# Changing an antibody interface with a VOC domain-containing protein

A glutamate projecting from a helix, next to an isoleucine, marked this antibody Fv's site on a VOC domain-containing protein from Pseudomonadota. All structures and binding effects here were predicted, not measured.

Target: MPILGFAHYNFRASRPMLDTLRDFYIEVVGLRLGPRPPFQSFGYWLYIGERDVLHLSEARPDEVRPAQVINTFDHAAFACSDLSAFEARLNEFKIRYRRGHVPLTGQQQLFFSDPAGNGVELNFAEKDVS

Starting Fv: VH: EVQLVQSGAEVKKPGSSVKVSCKASGGTFRDFVISWVRQAPGQGLEWMGGIIIIYDTTNYAQKFQGRVTITADESTSTAYMELSSLRSEDTAVYYCARRSDGISRLLASWGQGTLVTVSS VL: NFMLTQPHSVSESPGKTVTISCTRSSGSIEYVSVYWYQQRPGSAPTTVIYRKLSQFSGVPDRFSGSIDSSSNSASLTISGLKTEDEADYYCQSLDTAVNALVFGGGTKLTVL

With each chain numbered sequentially, that glutamate was target Glu27, hydrogen-bonded to light-chain Ser33. Light-chain Thr96 bonded to target Arg22 and Asp23, and light-chain Tyr31 and Lys52 also met the surface. Heavy-chain Ile52 and Tyr55 lay against target loops, while heavy-chain Ile103 and Arg105 reached the helices. Each variant was built on the best design so far, the template.

## 1. Changes in CDR-H3

Against the template, heavy-chain p.Ile103Asp + p.Ser104Pro + p.Arg105Gln lost heavily on predicted affinity. Ile103 had rested on target Ala85 and Phe86, and Arg105 had bonded to target Ile26's backbone. Proline may have distorted the loop, but no reliable pose emerged to test that.

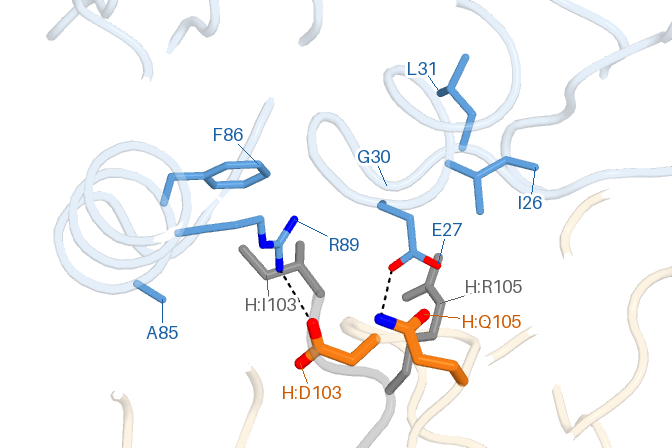
Heavy-chain p.Ile103Asp + p.Arg105Gln (old side chains gray, new orange) are shown with target Ile26, Ala85, Phe86 and Arg89 (blue). Throughout, dashed lines are the polar contacts of just the one model drawn; only those that persist from model to model count as bonds in the text.

## 2. Changes in CDR-L2

When light-chain p.Lys52Arg + p.Leu53Ser went in, predicted affinity rose, making this the template. Lys52 had packed against target Asn91 and Glu92. Arginine hydrogen-bonded to Glu92's backbone, despite approaching the positive target Lys94. Ser53 only grazed Glu92, but light-chain Arg51 now packed there. Better engagement of this glutamate plausibly explained the gain.

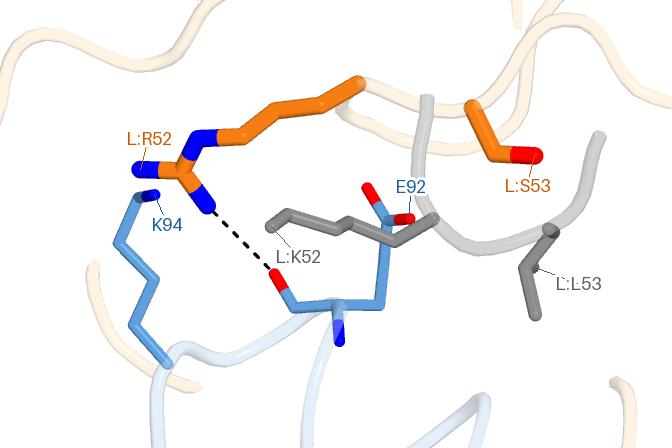
Light-chain p.Lys52Arg + p.Leu53Ser appear by target Glu92 and Lys94, with the old binder overlaid on the new pose.

## 3. Changes in CDR-H2, L1 and L3

As a result of heavy-chain p.Thr57Ile and light-chain p.Glu30Lys + p.Val32Ala + p.Ala100Glu, computed affinity increased, and all four were kept. Ala32 gave up valine's packing on target Asp23, and heavy-chain Ile52 replaced Tyr55 against target Arg32. No new side chain made firm contact, so the contacts left the gain unexplained.

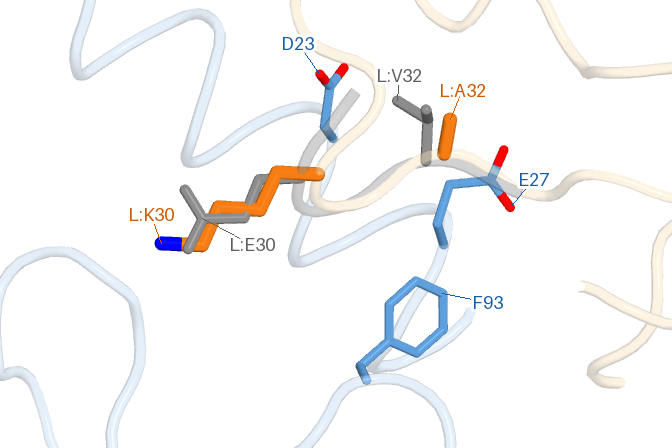
Light-chain p.Val32Ala + p.Glu30Lys are shown with target Asp23, Glu27 and Phe93.

## 4. Changes in CDR-H2 and H3

Heavy-chain p.Ile52Glu + p.Tyr55Asn + p.Arg105Tyr had essentially no effect on predicted binding, and the template stayed. Packing on target Arg32, Gly49 and Glu50 faded, while position 105 remained marginal. Those loop contacts apparently contributed little.

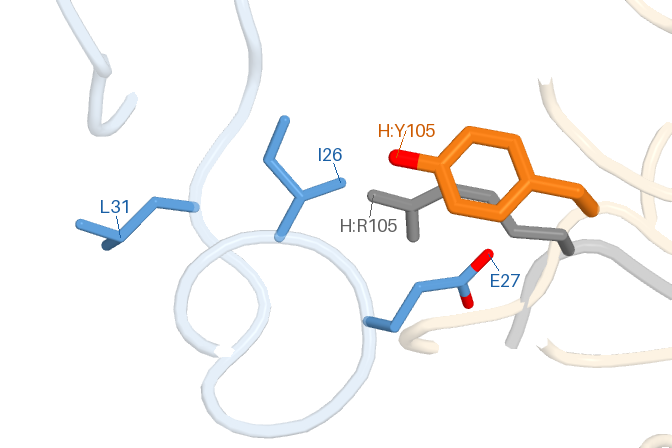
Heavy-chain p.Arg105Tyr is shown with target Ile26, Glu27 and Leu31.

## 5. Changes in CDR-H2, H3 and L2

Heavy-chain p.Tyr55Phe + p.Gly102Asn + p.Ser104Thr with light-chain p.Arg52Lys lost to the template on modelled affinity. The heavy-chain changes left their contacts unaltered. In this template, light-chain Arg52 packed against target Glu92 and formed a salt bridge with it, whereas lysine kept only a backbone hydrogen bond. That was the likeliest cost.

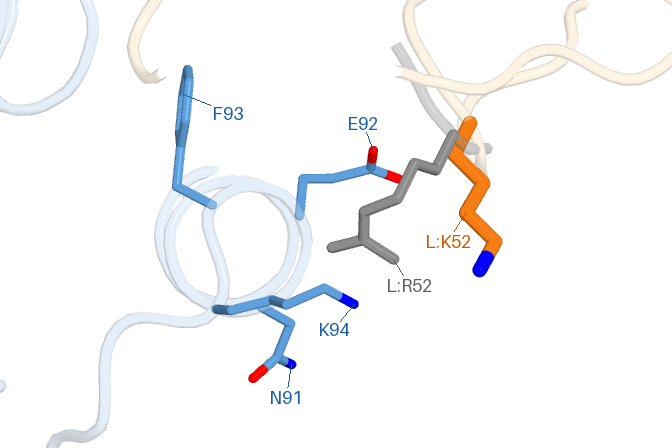
Light-chain p.Arg52Lys appears with target Asn91, Glu92, Phe93 and Lys94.

## 6. Changes in CDR-H3 and L3

With heavy-chain p.Ile103Val and light-chain p.Thr96Asp put in, predicted affinity fell sharply. No dependable pose remained. Thr96 had bonded to target Arg22 and Asp23 while touching Ile26 and Glu27, so aspartate may have been repelled by the two acids. Shortening Ile103 could also have cost packing on target Ala85 and Arg89.

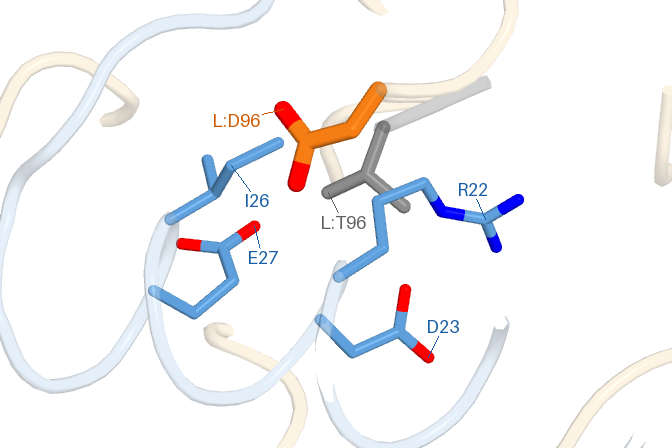
Light-chain p.Thr96Asp is overlaid on the earlier pose, by target Arg22, Asp23, Ile26 and Glu27.

## 7. Changes in CDR-H3 and L2

Following heavy-chain p.Arg105Trp and light-chain p.Arg51Trp + p.Arg52Tyr, computed affinity decreased greatly. Both light-chain arginines had formed salt bridges with target Glu92. The aromatics still packed there but carried no charge, suggesting that bulk alone was insufficient. Heavy-chain position 105 stayed peripheral.

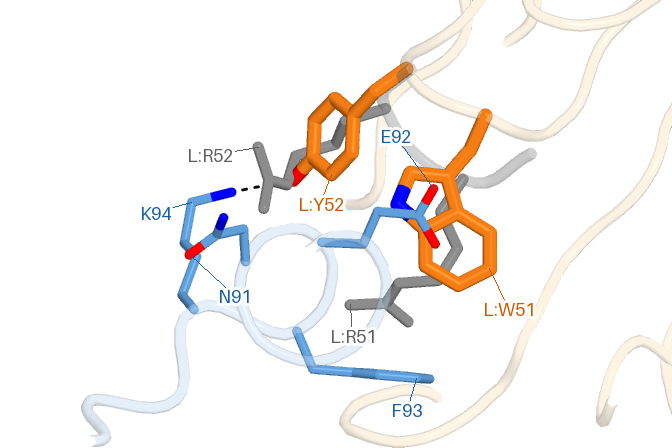
Light-chain p.Arg51Trp + p.Arg52Tyr are shown with target Asn91 through Lys94.

## 8. Changes in CDR-L1 and L2

Light-chain p.Ala32Val + p.Arg52Lys + p.Ser53Leu left predicted binding about level and were not kept. Lys52 had no stable contact, but Leu53 settled against target Ala88 and Glu92, and heavy-chain Arg105 regained its bond to target Ile26. These gains may have offset the missing arginine.

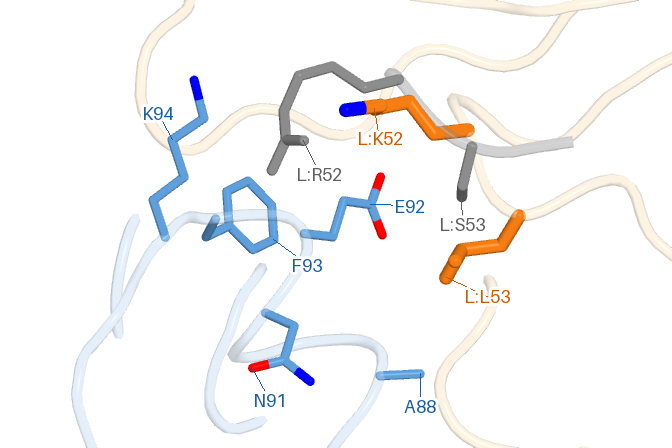
Light-chain p.Arg52Lys + p.Ser53Leu appear with target Ala88, Glu92 and Lys94.

## 9. Changes in the light-chain framework, CDR-L2 and L3

Against the template, light-chain p.Tyr50Phe + p.Arg52Ser + p.Leu94Asn + p.Thr96Glu lost badly on predicted affinity. Glu96 lacked threonine's hydrogen bonds and sat near the like-charged target Glu27. Ser52 still bonded to target Glu92, but the salt bridges from light-chain positions 51 and 52 vanished. Either electrostatic penalty could have mattered.

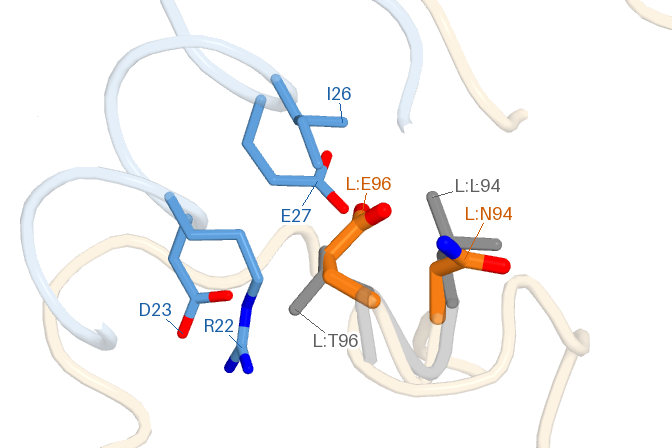
Light-chain p.Leu94Asn + p.Thr96Glu are shown with target Arg22, Asp23, Ile26 and Glu27.

## 10. Changes in CDR-H2, H3, L1 and L2

When heavy-chain p.Ile52Glu + p.Ile103Gln and light-chain p.Ser33Asn + p.Ser53Asn went in, modelled affinity held, and the template stood. Gln103 lost isoleucine's packing, but Glu52 formed a salt bridge with target Arg32. Asn33 bonded to both the side chain and backbone of target Glu27, which also paired with heavy-chain Arg105. Polar gains perhaps balanced the lost packing.

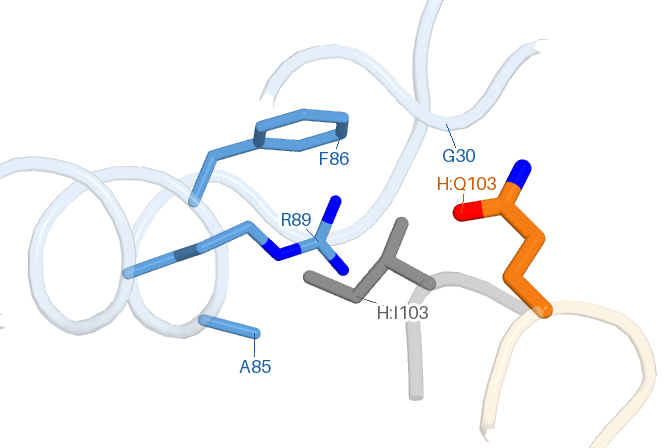
Heavy-chain p.Ile103Gln appears with target Gly30, Ala85, Phe86 and Arg89.

## 11. Changes in CDR-H2, L1 and L3

As a result of heavy-chain p.Tyr55Phe and light-chain p.Ser33Gly + p.Val98Leu, predicted affinity dropped steeply. Phe55 had preserved its contacts in variant 5, and Val98 had only brushed target Leu33. Suspicion therefore fell on glycine, which removed the hydroxyl that bonded to target Glu27, though without a trustworthy pose this stayed uncertain.

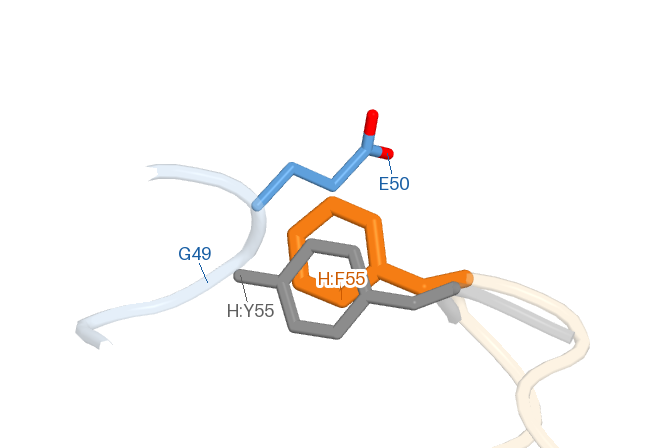
Heavy-chain p.Tyr55Phe is overlaid on the earlier pose, by target Gly49 and Glu50.

## 12. Changes in CDR-L2 and L3

Light-chain p.Arg51His + p.Arg52Asn + p.Asn99Phe greatly weakened computed binding. Positions 51 and 52 let go of target Glu92, and the pose shifted. Phe99 reached beyond target Leu33 to Ile26 and Arg32, apparently too little to replace two salt bridges.

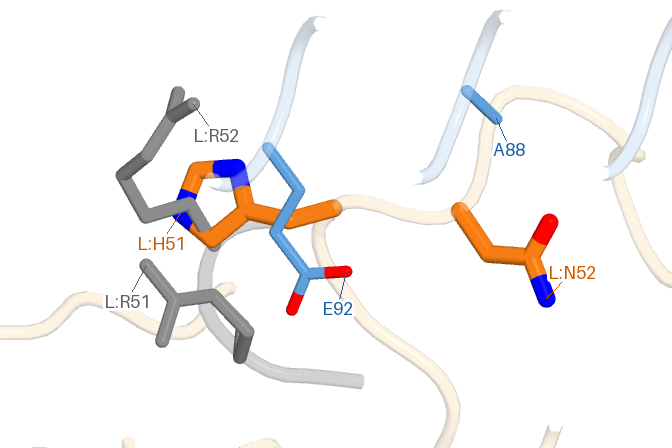
Light-chain p.Arg51His + p.Arg52Asn appear by target Ala88 and Glu92, with the old binder overlaid on the new pose.

## 13. Changes in CDR-L2 and L3

Light-chain p.Gln55Arg + p.Phe56Pro + p.Val98Ile beat the template on predicted affinity and replaced it. Positions 55 and 56 had no lasting target contact before or after, and position 98 still skimmed target Leu33. However, light-chain Ser53 gained a backbone hydrogen bond to target Glu92, so the benefit may have come through loop shape.

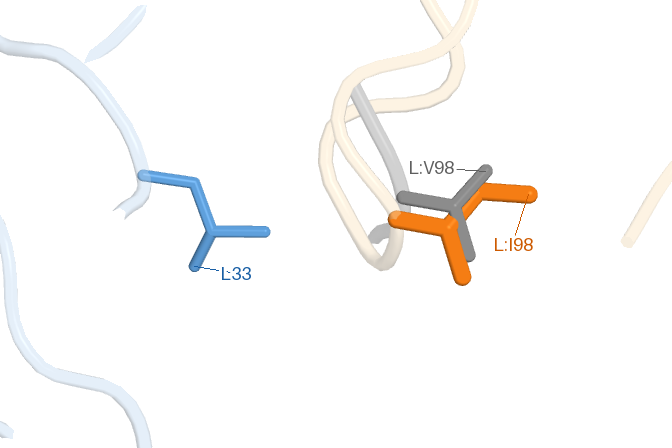
Light-chain p.Val98Ile is shown with target Leu33.

## 14. Changes in CDR-H3 and L3

With heavy-chain p.Ile103Asp and light-chain p.Asn99Asp introduced, predicted affinity held, and neither was kept. Asp99 still lay against target Leu33. Asp103 left target Ala85 and Arg89, while heavy-chain Arg105 engaged target Ile26 and Glu27. That possible compensation involved the arginine that variant 1 had removed.

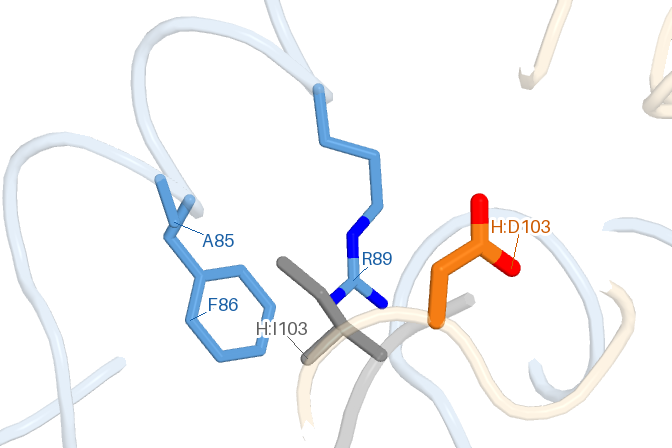
Heavy-chain p.Ile103Asp appears with target Ala85, Phe86 and Arg89.

## 15. Changes in CDR-H3 and L3

Following heavy-chain p.Arg105Asn and light-chain p.Thr96Tyr + p.Ala97Glu, modelled affinity decreased sharply. Tyr96 bonded to target Glu27 but lost threonine's bonds to target Arg22 and Asp23. Heavy-chain packing on target Arg32, Gly49 and Glu50 also disappeared, perhaps because the larger ring fitted poorly.

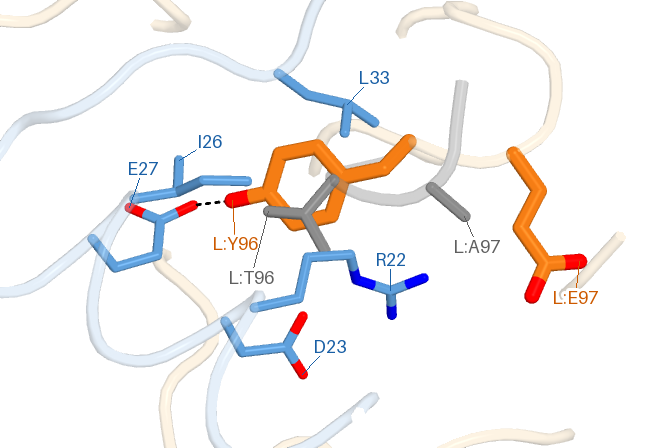
Light-chain p.Thr96Tyr + p.Ala97Glu are shown with target Arg22, Asp23, Ile26, Glu27 and Leu33.

## What the predictions favored

Variant 13 was best overall, with far better predicted binding than the start. It combined the changes from variants 2, 3 and 13 in a confidently modelled interface.

Final Fv: VH: EVQLVQSGAEVKKPGSSVKVSCKASGGTFRDFVISWVRQAPGQGLEWMGGIIIIYDITNYAQKFQGRVTITADESTSTAYMELSSLRSEDTAVYYCARRSDGISRLLASWGQGTLVTVSS VL: NFMLTQPHSVSESPGKTVTISCTRSSGSIKYASVYWYQQRPGSAPTTVIYRRSSRPSGVPDRFSGSIDSSSNSASLTISGLKTEDEADYYCQSLDTAINELVFGGGTKLTVL

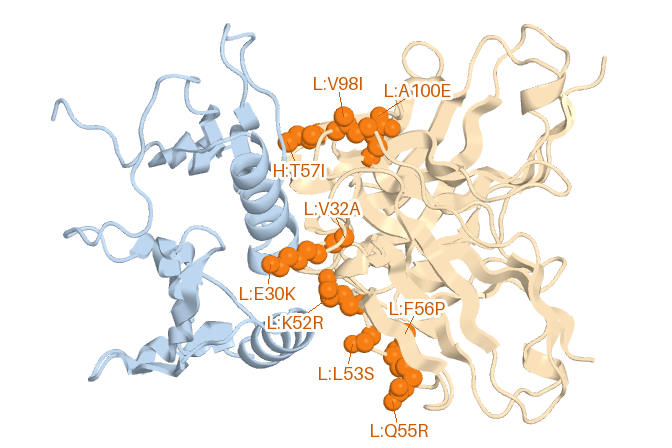
The final complex shows the target in pale blue and the binder in pale orange, with changed side chains as orange spheres.

The predictions favored an interface carried by the light chain. Around target Glu92 and Phe93, that meant light-chain arginines at 51 and 52, with serines at 53 and 54 supplying hydrogen bonds. In the final model, Arg51 held the salt bridge and Arg52 packed alongside. On the other helix, they favored a hydrogen-bonding serine or asparagine at light-chain 33 and a small, neutral threonine at light-chain 96. Light-chain Tyr31 covered target Thr20, Asp23, Phe24 and Pro115 but was never varied. Heavy-chain positions 52, 55 and 103 tolerated polar replacements in some combinations.

No change was tested alone, so individual blame remained an inference. Still, the predictions favored avoiding acidic or bulky residues at light-chain 96, glycine at light-chain 33, and the joint loss of light-chain Arg51 and Arg52.